The target is the bacterial cysteine-rich protein YhjQ.

Target sequence: MKSMSCIEACQKCAVACQHCLYQMAGMKSSNDCPKCCIECVDLCEQCVRAMVRESRFASRICGLCADACDWCADQCGQHDHEHCQKCAAACRACAKECRQMATAA

Starting antibody Fv, numbered sequentially along each chain: VH: QVQLVQSGAEVKKPGASVKVSCKASGYTFTSYYIHWVRQAPGQGLEWMGWIDPGSGETNYAQKVQGRVTMTADTSTSTAYMDLRSLRSDDTAVYYCARPSVDTGLAVWGQGTTVTVSS VL: DIVMTQTPLSLSVTPGQPASISCKSSQSLDDFPDIILLYWYLQKPGQPPQLLIYEVSNRASGVPDRFSGSGSGTDFTLKISRVEAEDVGIYYCMQSELDLRTFGQGTKVEIK

Here is the predicted structure of the unmutated complex.
């Protein structure tokens, strides 16, 4: 499966964003980190399904996912909590992979 | 350009307090944590803690817990580190530092020398 | 706290030769999602520290590719493929796992 590295990056990103979101529950956020984590979880999981299905829409979904991951990397990277830093790093890796998938079409 | 400019050198007696300032410019002050790191003469770097200027949340190293207070004034884009009950082994250069979006502590202040002597 | 131990503490290098600095943590830094918050800094004489490497192996902006980082678990390495005069200073590793930051004791690099 040509997209395995992208699938793995999306899976790791979804888990990291969900963990970050849960760790932030009940905290006051000074930026969009909670919101972008929500969006990233949904889009990364959809990317995985689309790629496995070889969906005609996989390239476009990956493109949107890359944009969401860039936003999340920026917002979560501003927080120096371990879960935020790891989420930001996972999002950077995911965005890179998803961008490559989006442009390969 | 992103800059952190610190207050000038301080000389203090044991038992006193010191408050070092760190004025930020060139970016949105509330978007990045400010870390404080000190370096005793001839010694290595020692992390003291951070503050999130956006929420006021702080996290302190165990060795200074109870003696340090970090604050931020968003109206002046200035972070402060207040160290109380000074001892001679608190003599050090105190740095403030800010992370980059993608990296660790990438922007550093020029340092503030604090000397504690009787 | 996680203790970071650097070896060697001092290194004299002939210009153009490689250098290698080891950093060992008192406990494994491996954690999900395979992201290790391990950093390398250079402090040149009379200057504040500057970031070289973040997350084990990524070069910070403007850092030459003669610098590389590697490692996992408890063992991490900074390599300089060809040491230049401007590389003189004290190199520190730092970890930020468990929401705490711990620096190694530093490695002084000099030109012979």

All structures and changes in binding here are computed, not measured.

## Candidate 1

Heavy-chain D52 grazes target S30 and H79, while light-chain E97 salt-bridges target K86 near E82. What does D52I/E97Y do?

Computed binding goes down sharply. No reliable complex emerges, so the cause is uncertain, though losing either carboxylate could matter.

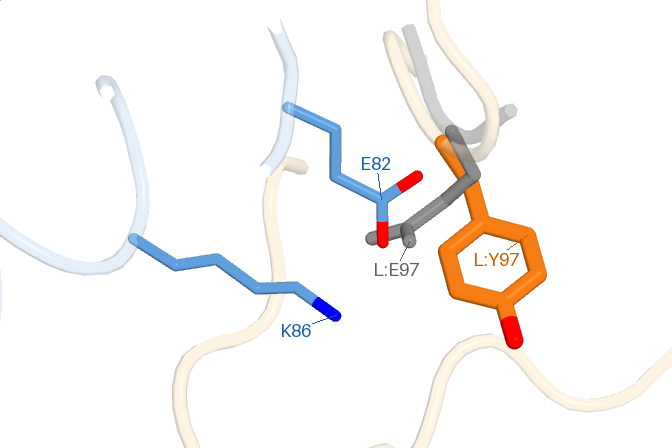
Light-chain E97Y, old side chain gray and new orange, with target E82 and K86 in blue. Each close-up shows one of several predicted models, with close polar atoms joined by dashes; the discussion ignores those that don't recur across predictions.

## Candidate 2

Heavy-chain Y33 lies against target H79 and D80, hydrogen-bonding to H79. Light-chain D31 salt-bridges target K86 near E82. How does Y33S/D31E fare?

Predicted binding is essentially unchanged. E31 only brushes K86, but S33 hydrogen-bonds to D80 and light-chain D30 gains a backbone hydrogen bond with K86, perhaps compensating.

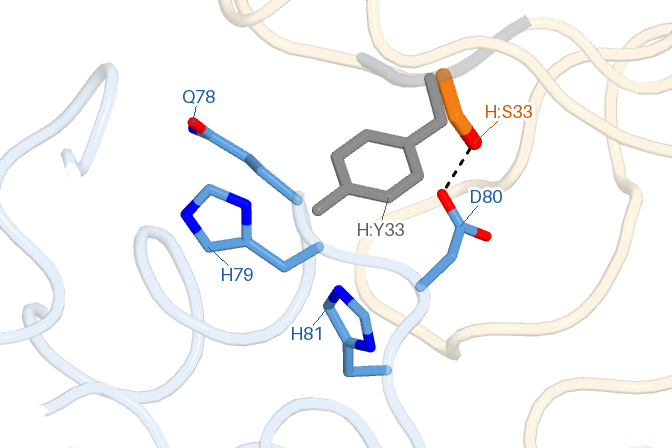
Heavy-chain Y33S with target Q78 through H81.

## Candidate 3

Light-chain D99 hydrogen-bonds to the backbone of target E82, and heavy-chain Y33 contacts target H79 and D80. What follows from Y33Q/D99Q?

The modelled interface deteriorates severely, leaving no dependable placement. Disturbing two contacts along one short target stretch may be too much.

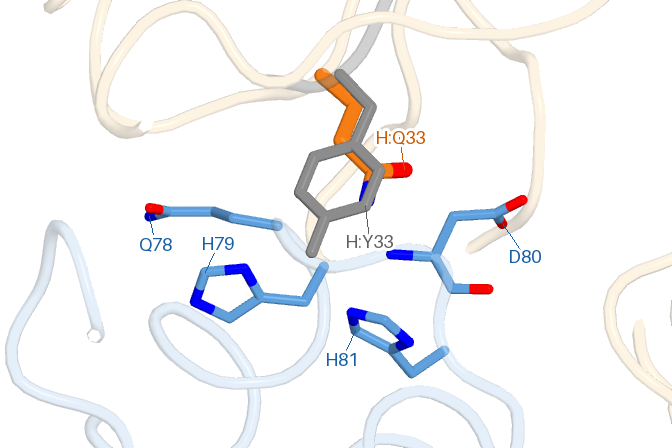
Heavy-chain Y33Q with target Q78 through H81.

## Candidate 4

Heavy-chain S100 has no stable contact, and neighboring V101 skims target A73, D74, G77 and R92. Does S100T/V101I matter?

Computed binding stays about level. T100 grazes G77, while I101 meets D74 and forms a backbone hydrogen bond with R92, apparently for little net gain.

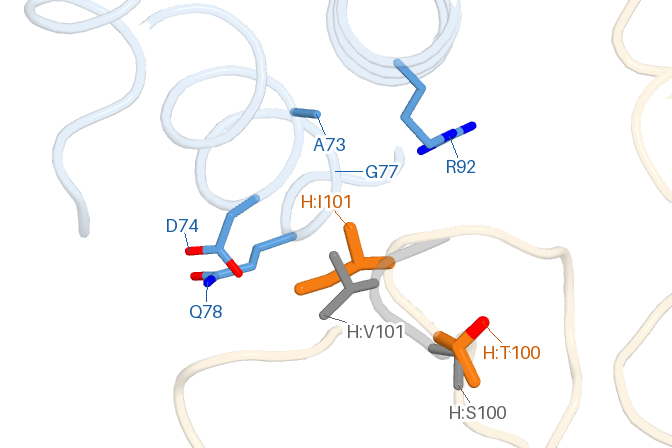
Heavy-chain S100T/V101I with target D74, G77 and R92.

## Candidate 5

Heavy-chain H35 hydrogen-bonds to target D80, and light-chain R101 to that residue's backbone. What happens with H35Y/R101H?

Predicted binding is greatly reduced, and the complex cannot be modelled reliably. Tyrosine may crowd D80, while histidine may lack arginine's reach.

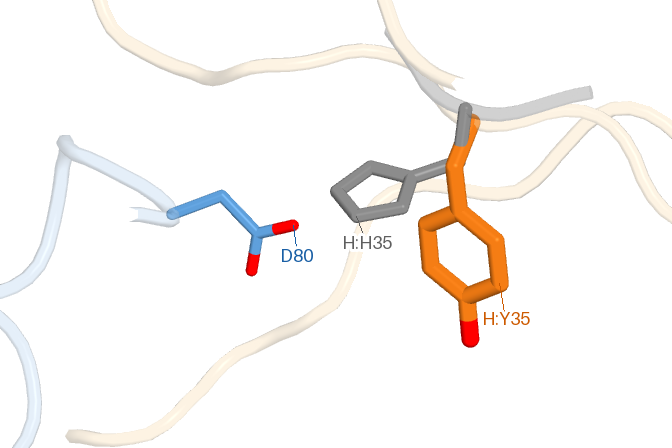
Heavy-chain H35Y with target D80.

## Candidate 6

Heavy-chain Y33 and H35 both touch target D80, with Y33 also holding target H79. What about Y33Q/H35Y?

Computed binding goes far down, with no trustworthy structure. Disrupted recognition of this loop is plausible, but neither substitution is tested alone.

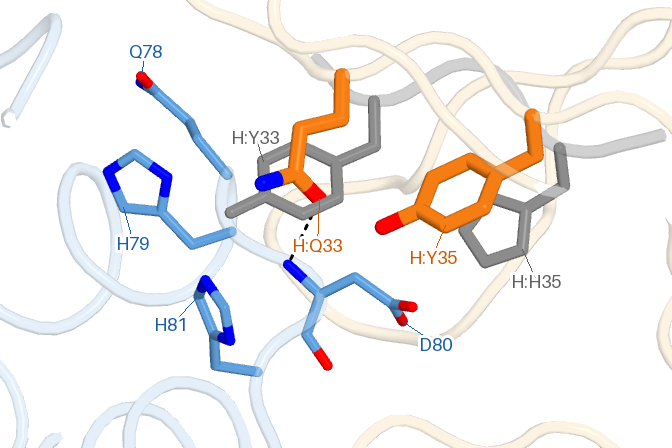
Heavy-chain Y33Q/H35Y with target Q78 through H81.

## Candidate 7

Heavy-chain S31 brushes target Q78, and light-chain I35 rests against target K86 and A89. How does S31F/I35L compare?

Predicted binding holds roughly steady. F31 leans on Q78 and L35 additionally reaches target A90. K86 trades salt bridges with light-chain D31 and E97 for one with D30, so gains and losses may cancel.

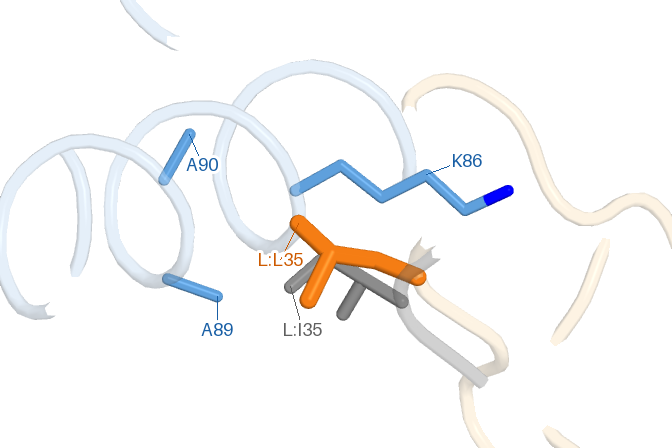
Light-chain I35L with target K86, A89 and A90.

## Candidate 8

The starting design is still the current lead. Heavy-chain T103 grazes target Q85, and light-chain D30 has no lasting contact. What does T103Y/D30E bring?

The modelled interface improves, making this the current lead. Y103 has no stable partner here. E30, though near acidic target E82, forms a salt bridge and backbone hydrogen bond with target K86, replacing the bridges from light-chain D31 and E97. Light-chain F32 and P33 gain contact with target H19 and A16, respectively. Glutamate's reach may seat this loop better, although Y103 could contribute.

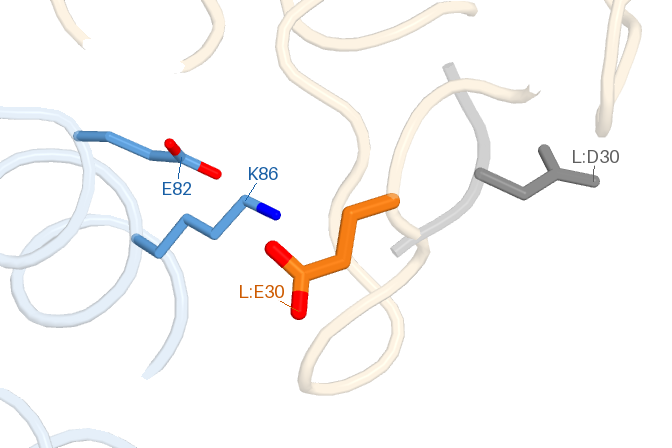
Light-chain D30E with target E82 and K86.

## Candidate 9

Heavy-chain P99 sits against target D80, while heavy-chain L105 lacks a consistent contact. What results from P99L/L105K?

Computed binding goes up, and both substitutions are kept. Neither new residue steadily touches the target, and heavy-chain V101 and D102 lose contacts around target D74 and R92. The contacts do not explain the gain.

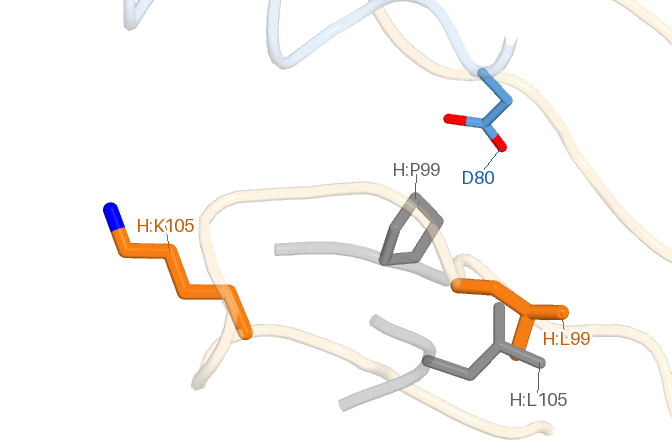
Heavy-chain P99L/L105K with target D80.

## Candidate 10

Heavy-chain D102 lies near target D74, and light-chain D31 now has no regular partner. How does D102V/D31L perform?

Predicted binding is improved, and this becomes the current lead. V102 settles against target G77, while L31 skims target K86. Relieving repulsion between the aspartates at binder 102 and target 74 may help, though the substitutions are not separated.

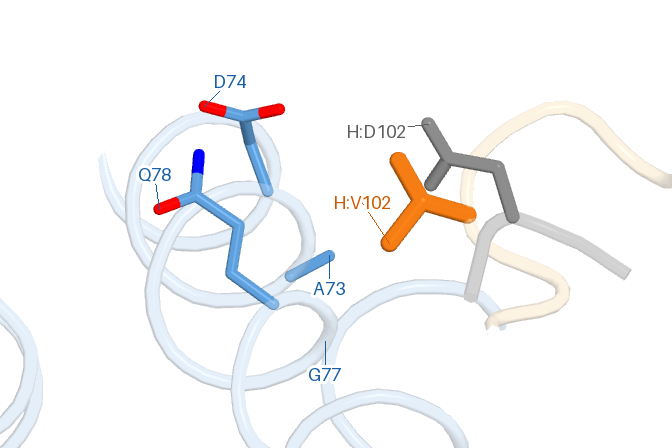
Heavy-chain D102V with target A73, D74, G77 and Q78.

## Candidate 11

Heavy-chain D52 just reaches target S30, and heavy-chain G104 has no stable contact. What is the effect of D52K/G104Y?

The modelled interface deteriorates markedly. K52 presses against S30 and Y104 makes a backbone hydrogen bond with target D74, but the antibody shifts. Heavy-chain Y33 and H35 lose contacts with target D80, probably outweighing new hydrogen bonds from heavy-chain S31.

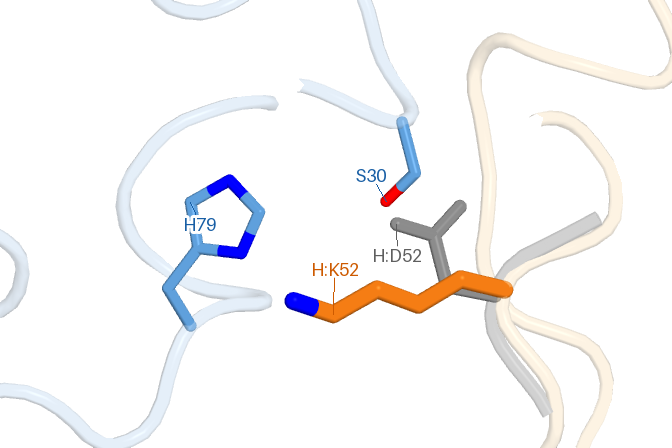
Heavy-chain D52K with target S30 and H79, the old binder overlaid on the new pose.

## Candidate 12

Light-chain L38 has no lasting target contact, and heavy-chain D52 grazes target S30. What does D52K/L38F do?

Computed binding goes down steeply. F38 finds no partner, K52 meets S30, and the antibody again shifts, losing the same contacts. That repetition implicates the shared D52K.

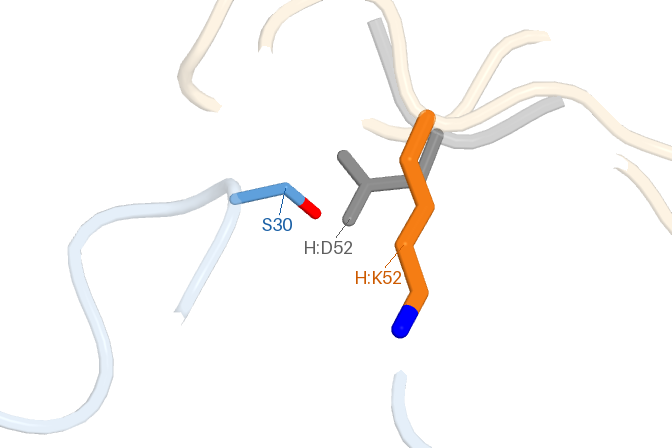
Heavy-chain D52K with target S30, the old binder overlaid on the new pose.

## Candidate 13

Heavy-chain G54 skims target S30, and light-chain framework residue Y54 brushes target R92. Where does G54L/Y54D lead?

Predicted binding is strongly reduced, although L54 rests on S30 and D54 salt-bridges R92. These contacts leave the loss unexplained; the heavy-chain loop might need glycine's flexibility.

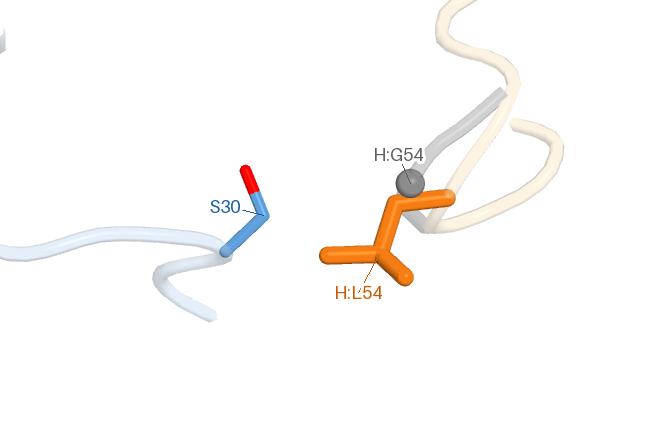
Heavy-chain G54L with target S30.

## Candidate 14

Light-chain L98 has a backbone hydrogen bond with target E82, while heavy-chain G104 lacks a steady partner. What comes of G104Y/L98D?

Computed binding hardly moves. Y104 lies against target R92, and D98 keeps the backbone bond while bringing negative charge near E82, possibly offsetting effects. This further suggests that D52K drives the loss in candidate 11.

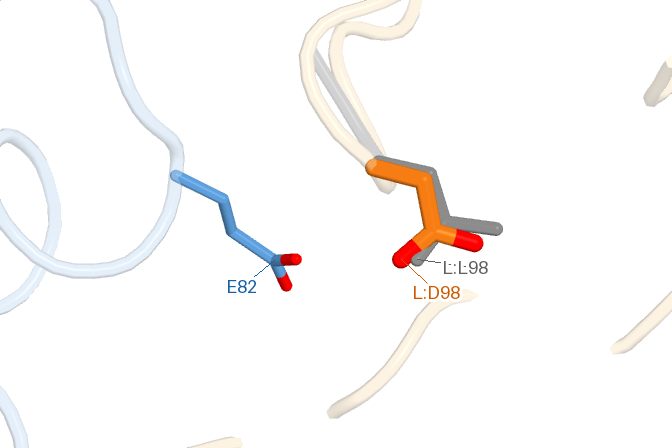
Light-chain L98D with target E82.

## Candidate 15

Neither heavy-chain S55 nor light-chain L38 consistently touches the target. Does S55D/L38F change anything?

Predicted binding is about the same. Heavy-chain Y33 regains a hydrogen bond to target H79, but neither new side chain engages the target, which probably explains the tolerance.

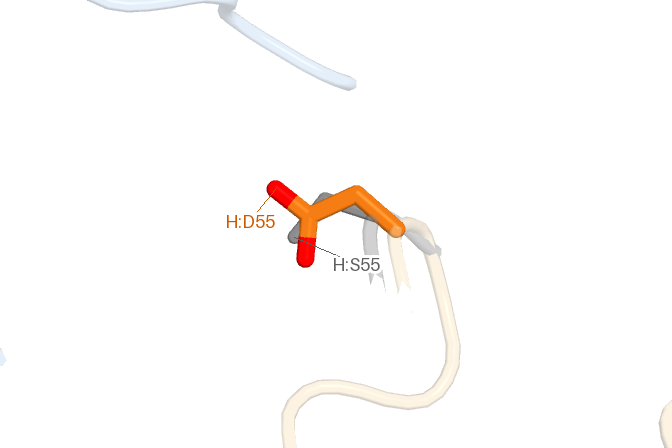
Heavy-chain S55D, with no target residue close enough to draw.

## Candidate 16

Heavy-chain E57 hydrogen-bonds to target H81, and light-chain E30 salt-bridges target K86. How does E57N/E30N turn out?

The modelled interface deteriorates. Neither asparagine holds a contact, likely because it is shorter and uncharged. Light-chain E97 recovers its bridge to K86, apparently without making up the difference.

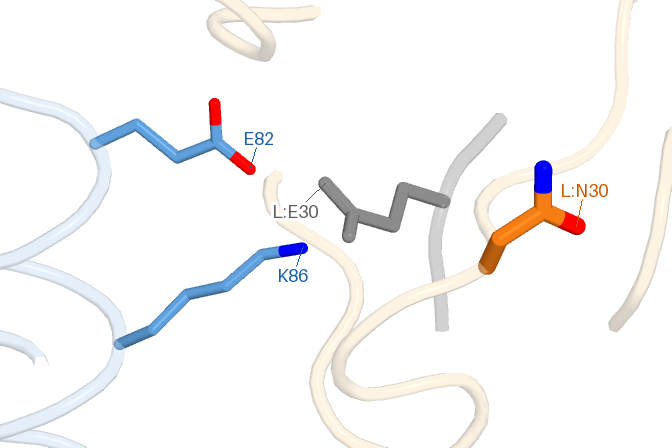
Light-chain E30N with target E82 and K86.

## Candidate 17

Heavy-chain Y33 covers target H79, D80 and H81, and heavy-chain W50 also lies against H81. What happens with Y33S/W50S?

Computed binding goes down heavily. S33 retains only D80 and S50 loses contact, while light-chain R101 gains a salt bridge to D80. Since Y33S is tolerated in candidate 2, on an earlier background, losing tryptophan or both rings together is the likelier cause.

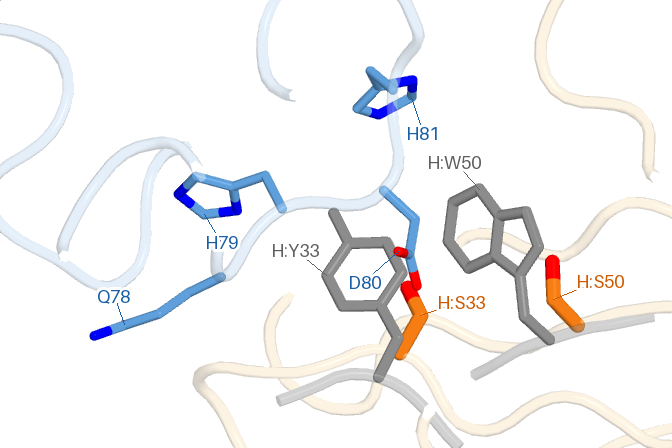
Heavy-chain Y33S/W50S with target Q78 through H81.

## What the predictions favor

Candidate 10 is the best overall, with predicted binding far above the start. It carries heavy-chain P99L/D102V/T103Y/L105K and light-chain D30E/D31L.

Final sequence: VH: QVQLVQSGAEVKKPGASVKVSCKASGYTFTSYYIHWVRQAPGQGLEWMGWIDPGSGETNYAQKVQGRVTMTADTSTSTAYMDLRSLRSDDTAVYYCARLSVVYGKAVWGQGTTVTVSS VL: DIVMTQTPLSLSVTPGQPASISCKSSQSLELFPDIILLYWYLQKPGQPPQLLIYEVSNRASGVPDRFSGSGSGTDFTLKISRVEAEDVGIYYCMQSELDLRTFGQGTKVEIK

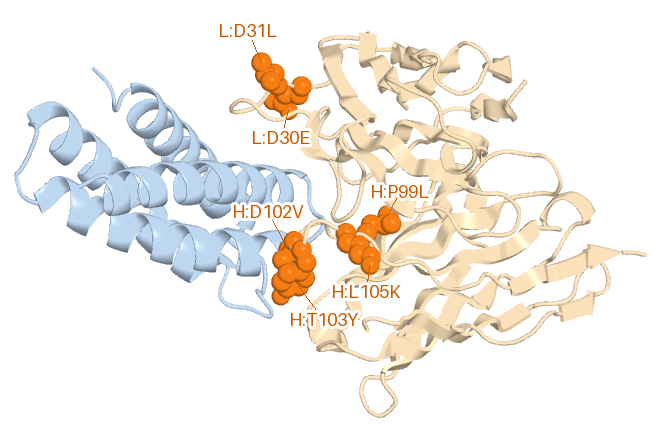
The final complex, target pale blue and binder pale orange, with substituted side chains as orange spheres.

Around the target's H79–H81 loop, the predictions favor aromatic packing from heavy-chain Y33 and W50, with hydrogen bonds from heavy-chain H35 and E57 and light-chain D99 and R101.

Along the target's helices, they favor acids facing basic residues: light-chain E30, D34 and E55 pair with target K86, K12 and R92, respectively, although D34 and E55 are never varied. Light-chain F32, P33, I35 and L37 supply nonpolar packing. Near target D74 and G77, uncharged side chains appear preferable: in the final model, heavy-chain V102 touches G77 and Y103 hydrogen-bonds to D74. Heavy-chain L99 and K105 are favored as a pair, for unclear reasons.

Because substitutions come in pairs, the warnings are inferences: avoid replacing heavy-chain D52 or H35, removing both aromatic rings at target H81, swapping heavy-chain E57 and light-chain E30 for asparagines, or combining heavy-chain G54L with light-chain Y54D.